Designing a minibinder against the sulfur carrier protein ThiS

This site on ThiS, a thiamine biosynthesis protein from Desulfopila aestuarii DSM 18488, poses a problem of mixed chemistry. Its strands and loops present greasy methionine, leucine and isoleucine side chains alongside positive charges and polar backbone groups. Covering a nonpolar group is generally rewarded, while taking water away from a polar one has a cost.

Target sequence: MKWIQLSRFDQAMQVRVKLLGILPSFYTGPYTEAGLDLDIPTGSTIKDLVEMLGIPRERVAIVTINNMLARAGDCIPEDGIIKLMHSIAGG

Starting binder sequence: SNMKKYYEFFYLFAKQFDPDLAEEFVEKIKKKMKSEEELEKFYDGMLKAIEKGKSFKEIYNEVKKEID

Here is the predicted structure of the unmutated complex.
């Protein structure tokens, strides 16, 4: 195995994701109030994370990274805590 | 300063319930909380309630009562 091929492997980072309100109903895996510990590619944005989770984009109204309001294009830091808050559209 | 982000959060939250009154909601918050420290404490308390599973509608109604 060549060392160069291993060093070109995309880096992953651990993040914690908390799905608030009705958002857990869209996630097909196990979920608790402790949240999800996920390994995601370094450099992932909020938009990338929402897509990876399989949550419809229109169902997410507000996002925070480490308790601060964030936007879809914001990069997620290593060990970041992301909270996704549902849209109340239709209600 | 994080004050602009706190106000933007409150606006987006209120807009989901009362889009026509969201600006008024934020203006009441600005009148009640004069320092970044007061605003941060209020913001953190609201996030904690959301995280504990309290309904968003209930939280919104409680905040409206507190800032009137």
């Amino acid at each position: 195995m060549k060392w160069i091929q291993l060093s070109r492997f995309d880096q992953a980072m651990q993040v914690r994701v908390k799905l608030l309100g009705i958002l857990p109903s869209f996630y097909t895996g196990p979920y608790t109030e402790a949240g999800l510990d996920l390994d995601i590619p370094t450099g992932s944005t909020i938009k990338d994370l929402v897509e990876m989770l399989g949550i419809p984009r229109e169902r997410v109204a507000i996002v925070t990274i480490n308790n601060m309001l964030a936007r879809a294009g914001d990069c997620i830091p290593e060990d970041g805590i992301i909270k996704l808050m549902h849209s109340i559209a239709g209600g | 300063s994080n004050m602009k982000k706190y106000y933007e959060f409150f606006y987006l939250f209120a807009k989901q319930f009362d889009p026509d009154l969201a600006e008024e909601f934020v203006e009441k918050i600005k009148k009640k909380m004069k320092s970044e420290e007061e605003l941060e404490k209020f913001y953190d308390g609201m996030l904690k309630a959301i995280e504990k599973g309290k309904s968003f509608k209930e939280i919104y109604n409680e905040v409206k009562k507190e800032i009137d």

The binder is a helical protein of 68 residues that begins with no reliable placement on the target. All structures and binding outcomes here are computed predictions, and none is measured. Each variant is made from, and compared with, the best design so far, called the parent. Edits always refer to binder residues.

Do the prospects for binding survive L12R intact?

Prediction: No, they weaken. The edit replaces a nonpolar leucine in helix 1 with a long, positively charged arginine. Neither parent nor variant settles convincingly on the target, so no particular contact can explain the decline.

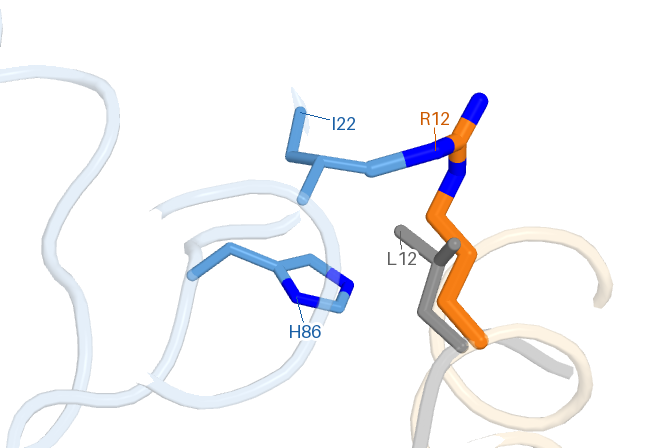
L12R near target I22 and H86, with the old binder laid onto the new pose, the old side chain gray, the new one orange and target residues blue. Here and below, any dashes link polar atoms that lie close in one sampled model; a bond that most other predictions lack is treated as absent in the text.

Is L12E favourable or unfavourable for binding?

Prediction: Unfavourable. The placement remains uncertain with glutamate. Since both charges fare worse than leucine, a reasonable inference is that this position prefers a nonpolar side chain. The starting design remains the parent.

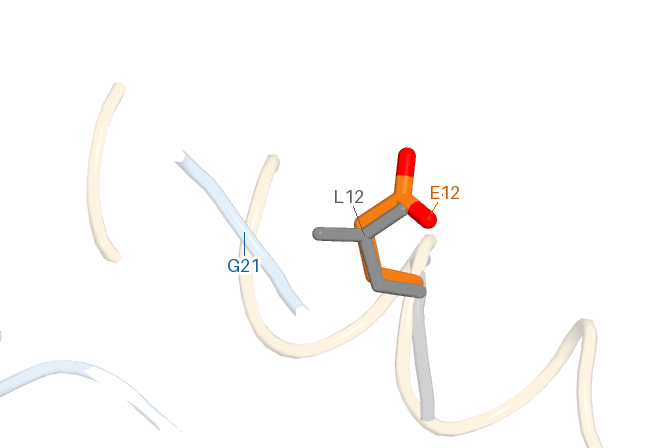
L12E near target G21, with the old binder laid onto the new pose.

Is E8R likely to be harmful to binding?

Prediction: Yes, likely harmful. This edit reverses a charge in helix 1, and the result hints that the acid is useful. With no dependable arrangement before or after, contacts cannot yet say why. E8 stays.

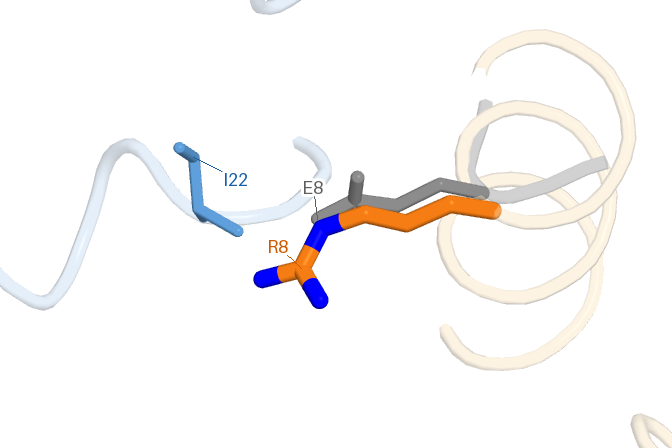
E8R near target I22, with the old binder laid onto the new pose.

Is the joint effect of F56Y and V63A on affinity enhancing, neutral or detrimental?

Prediction: Enhancing. The binder now takes up a well-defined position. In helix 4, Y56 lies against target loop residues H86 and I88 and hydrogen bonds to H86, while A63 has no lasting contact with the target. Tyrosine's added hydroxyl is a plausible contributor, but the two edits arrive together and the credit cannot be divided. Both are carried into the new parent.

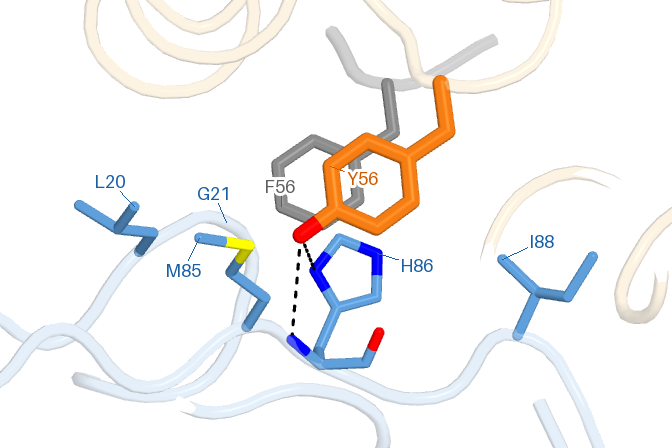
F56Y with target L20, G21, M85, H86 and I88.

Does binding survive L47Q intact?

Prediction: No, it weakens greatly. The parent's L47, in helix 3, rests against target N67 and M85. Glutamine is of similar size but has a polar tip, which is probably costly to bury beside methionine. The variant has no reliable placement and is dropped.

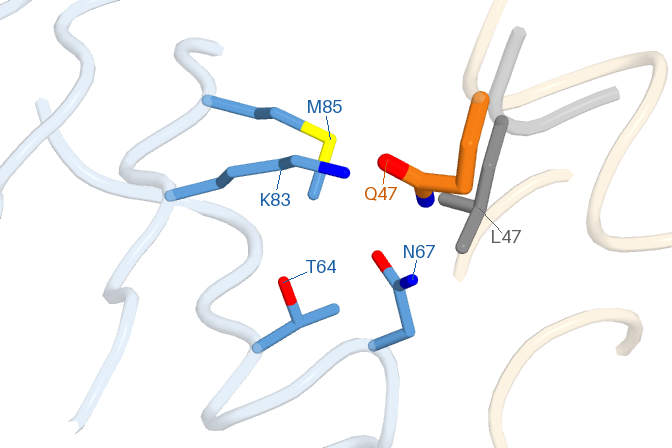
L47Q with target T64, N67, K83 and M85.

Is F17L favourable or unfavourable for binding?

Prediction: Favourable. At this helix 1 position, both phenylalanine and leucine touch target I88. The smaller, branched side chain may fit the isoleucine more comfortably than a flat ring does, although the unchanged partner leaves the reason open. L17 joins the parent.

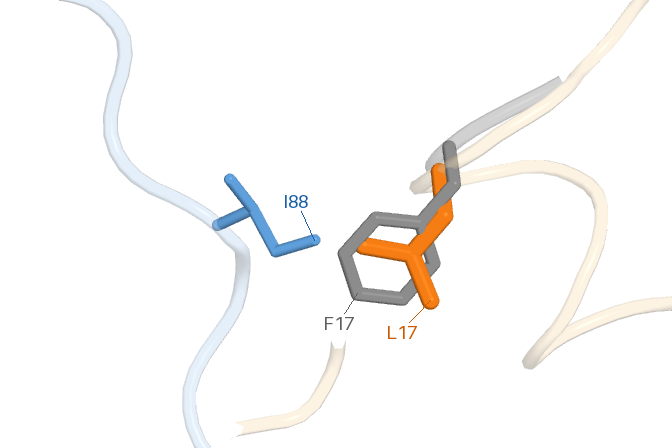
F17L beside target I88.

Are E8D and Q16E together likely to be harmful to binding?

Prediction: Yes, likely very harmful. In the parent's helix 1, E8 leans on target L69 and forms a salt bridge with target R71, while Q16 contacts target I88 and hydrogen bonds to its backbone. Aspartate shortens the acid's reach, and glutamate replaces an amide with a charged group that cannot normally donate a hydrogen bond. Either could explain why the variant loses its defined position, and neither is kept.

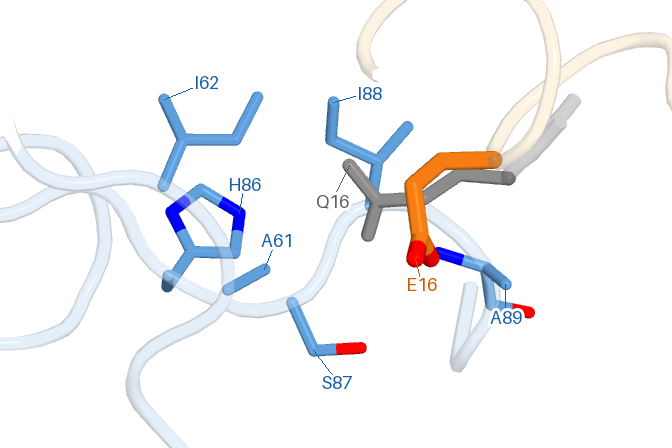
Q16E with target A61, I62 and H86 through A89.

Is the joint effect of F9Y and E51Q on affinity enhancing, neutral or detrimental?

Prediction: Strongly detrimental. Binder F9, in helix 1, covers target strand residues I62 and M85, and binder E51, in helix 3, forms a salt bridge with target K83. The variant cannot be placed with confidence. It adds a hydroxyl at a greasy patch and removes a complementary charge, so either edit or both may be responsible.

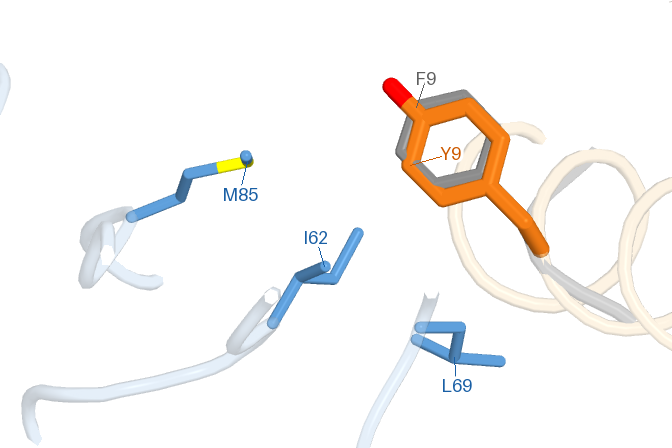
F9Y with target I62, L69 and M85, the variant laid onto the earlier design's pose.

Does binding survive N2Y intact?

Prediction: No, it weakens sharply. N2, at the start of the binder's helix 1, touches target loop residue M68. An aromatic ring often pairs well with methionine, yet here the modelled complex becomes uncertain. Tyrosine may be too bulky, or asparagine may help stabilise the start of the helix.

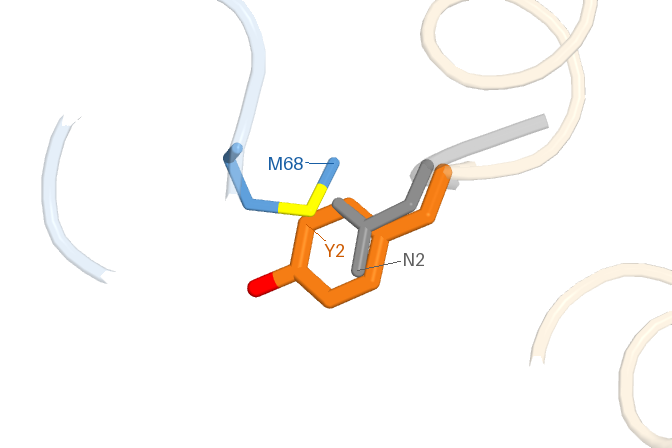
N2Y beside target M68.

Is E23D favourable or unfavourable for binding?

Prediction: Neither; it looks neutral. This helix 2 position has no persistent target contact with either acid. Shortening the side chain while keeping its charge appears to matter little, and the parent retains E23.

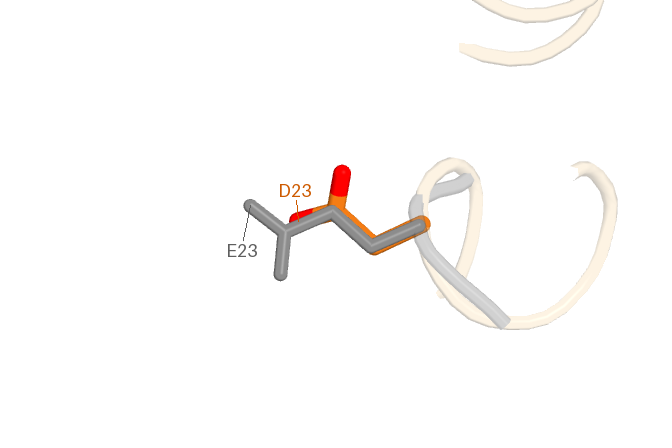
E23D, with no target residue close enough to be drawn.

Is Q16W likely to be harmful to binding?

Prediction: Yes, likely very harmful. The parent's glutamine sits against target I88 and hydrogen bonds to its backbone. Tryptophan's large, rigid ring probably cannot reproduce that geometry beside the loop, and the variant finds no convincing position.

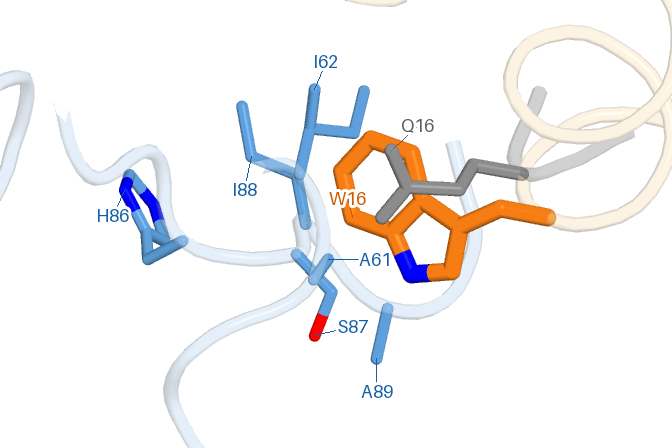
Q16W with target A61, I62 and H86 through A89.

Is the effect of D20K on affinity enhancing, neutral or detrimental?

Prediction: Strongly enhancing. Neither aspartate nor lysine at this helix 2 position holds a steady contact with the target. The difference appears at binder Q16, which gains a contact with target A61 and a hydrogen bond to target S87. The charge reversal may act indirectly, perhaps by adjusting the neighbouring end of helix 1, but the contacts do not establish a mechanism. This variant becomes the parent.

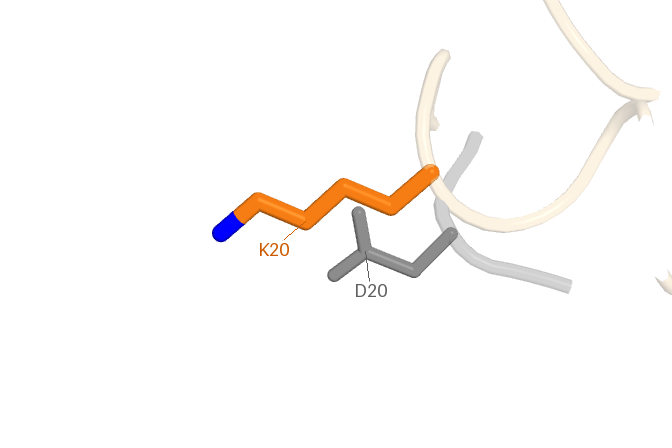
D20K, with no target residue close enough to be drawn.

Does binding survive I50W intact?

Prediction: No, it weakens. I50, in the binder's helix 3, touches target M85, and tryptophan extends that coverage to target L20 and I62. Meanwhile, binder Q16 loses its hydrogen bond to target S87. The large ring may shift how the binder sits, so reaching more nonpolar residues need not mean a better fit. I50 stays.

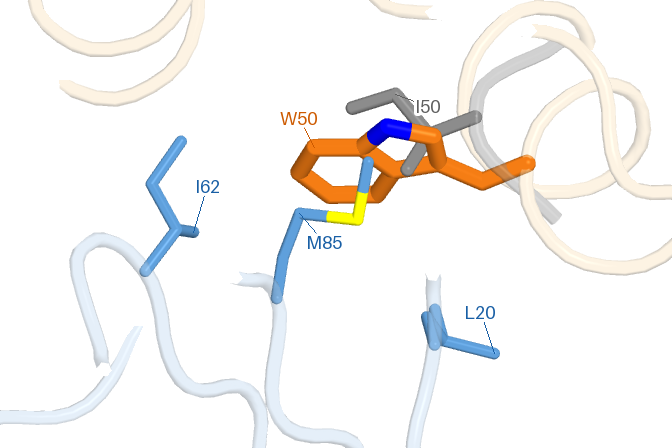
I50W with target L20, I62 and M85.

Is Y56R favourable or unfavourable for binding?

Prediction: Strongly unfavourable. The parent's Y56 rests on target H86 and I88 and hydrogen bonds to the H86 backbone. With arginine, the binder's placement becomes unreliable. Arginine can also donate hydrogen bonds, which suggests that this loop needs the shape or neutrality of the aromatic side chain as well.

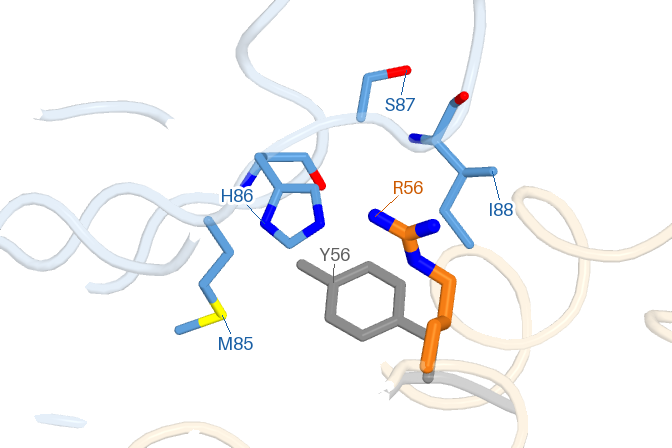
Y56R with target M85 through I88, the variant laid onto the earlier design's pose.

Are F13Y and I50V together likely to be harmful to binding?

Prediction: No, likely neutral. In helix 1, F13 only grazes target I62, whereas Y13 meets target M85. V50 keeps its predecessor's contact with target M85 and adds target L20. Binder F9 and Y56 also reach M85, but binder L47 leaves it, and binder Q16 loses its bond to target S87. Gains and losses may cancel, and the parent is unchanged. That same bond is lost with I50W, so it may not explain that variant's decline alone.

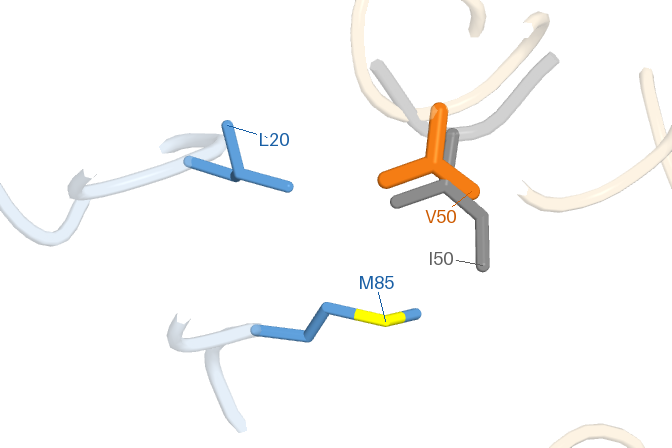
I50V with target L20 and M85.

Is the effect of K5D on affinity enhancing, neutral or detrimental?

Prediction: Strongly detrimental. K5, in the binder's helix 1, lies along target M68. Aspartate gives up that contact and forms a salt bridge with target R71. Lysine's long hydrocarbon stem is plausibly worth more against methionine than a new charge pair with an arginine that the parent's E8 already serves.

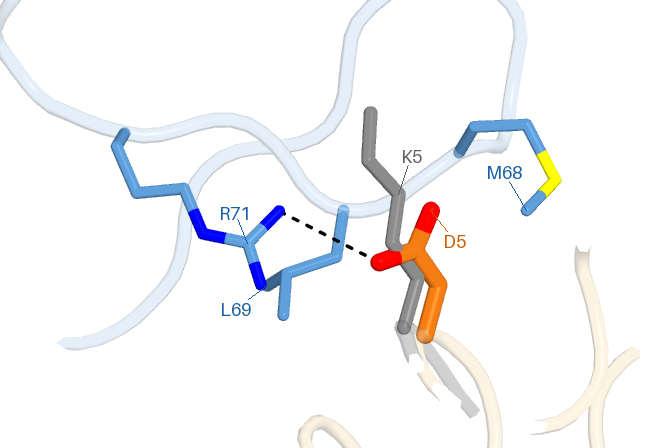
K5D with target M68, L69 and R71.

Does binding survive E51Y intact?

Prediction: No, it weakens greatly. The parent's E51 both lies against target K83 and pairs with its charge. Tyrosine cannot supply that salt bridge, and the complex is no longer well defined. Together with the earlier variant containing E51Q, this points to a need for an acid here.

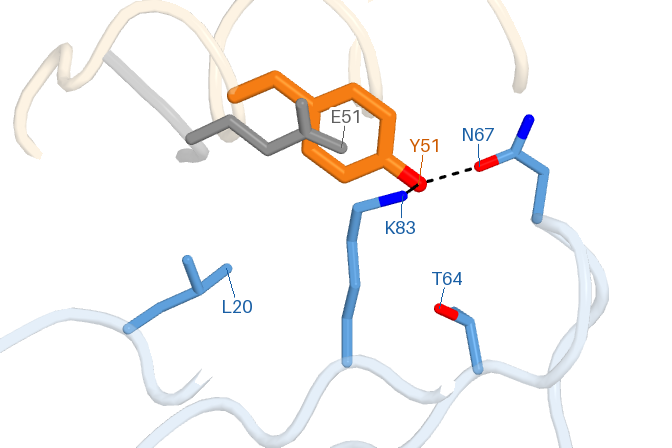
E51Y with target L20, T64, N67 and K83.

Is Q16E on its own favourable or unfavourable for binding?

Prediction: Unfavourable. Glutamate retains the contact with target A61 and hydrogen bonds to target S87 and the I88 backbone, but its close packing moves from I88 to S87. Since the bonds persist, the cost may come from that shift or from partly burying a charge. Q16 stays.

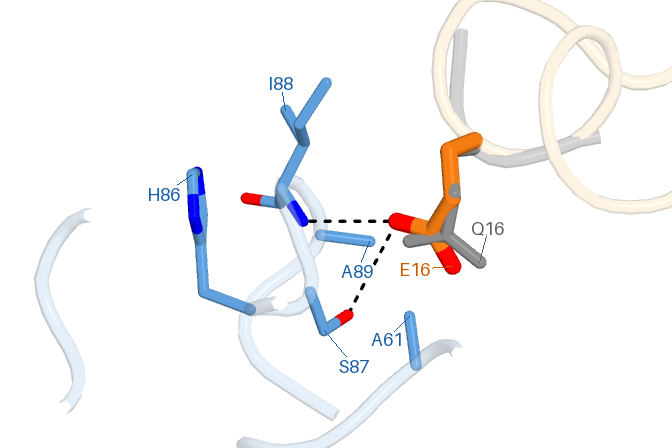
Q16E with target A61 and H86 through A89.

Is L47A likely to be harmful to binding?

Prediction: Yes, likely very harmful. Leucine spans target N67 and M85, and trimming it to alanine leaves the binder without a dependable position. Both polar glutamine and small alanine fare badly, suggesting that this position needs bulk as well as nonpolar character.

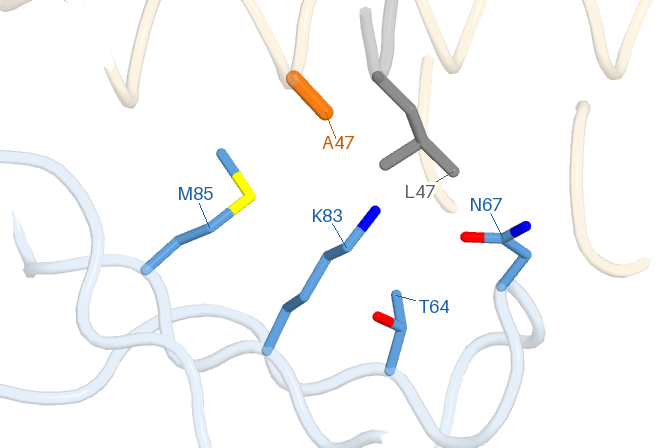
L47A with target T64, N67, K83 and M85.

The best design overall carries F17L, D20K, F56Y and V63A. Its predicted binding is far better than that of the start, and its interface is modelled with confidence.

Final binder sequence: SNMKKYYEFFYLFAKQLDPKLAEEFVEKIKKKMKSEEELEKFYDGMLKAIEKGKSYKEIYNEAKKEID

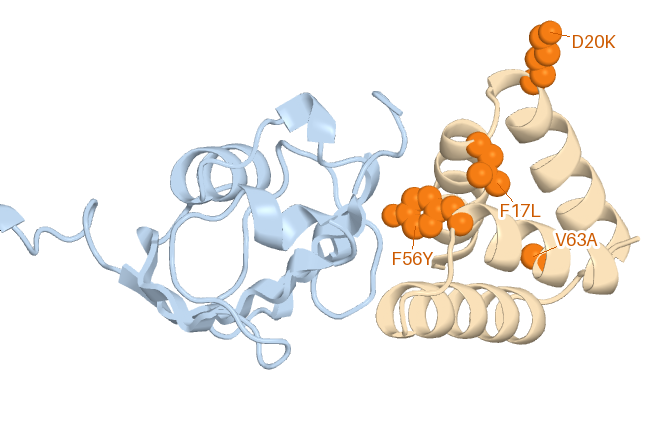
The whole final complex, with the target pale blue, the binder pale orange and side chains that differ from the start as orange spheres.

Against this target, the predictions favour a closely fitted nonpolar centre. Binder F9 and L12 cover target I62, binder L47 and I50 cover target M85, and binder L17 meets target I88. Nearby, binder N2, K5 and Y6 gather around target M68, with asparagine preferred over tyrosine at position 2 and lysine over aspartate at 5.

Around that centre, they favour specific polar partners. The binder's glutamates at 8 and 51 face target R71 and K83, its neutral Q16 and aromatic Y56 hydrogen bond to the target loop from H86 to I88, and its Y43, which no variant tests, bonds to the backbone of target N67 and L69. Lysine is also favoured at binder position 20, despite having no steady target contact. The predictions discourage charge at binder positions 12, 16 and 56, large rings at 2, 16 and 50, a small or polar residue at 47, and loss of the acid at 8 or 51.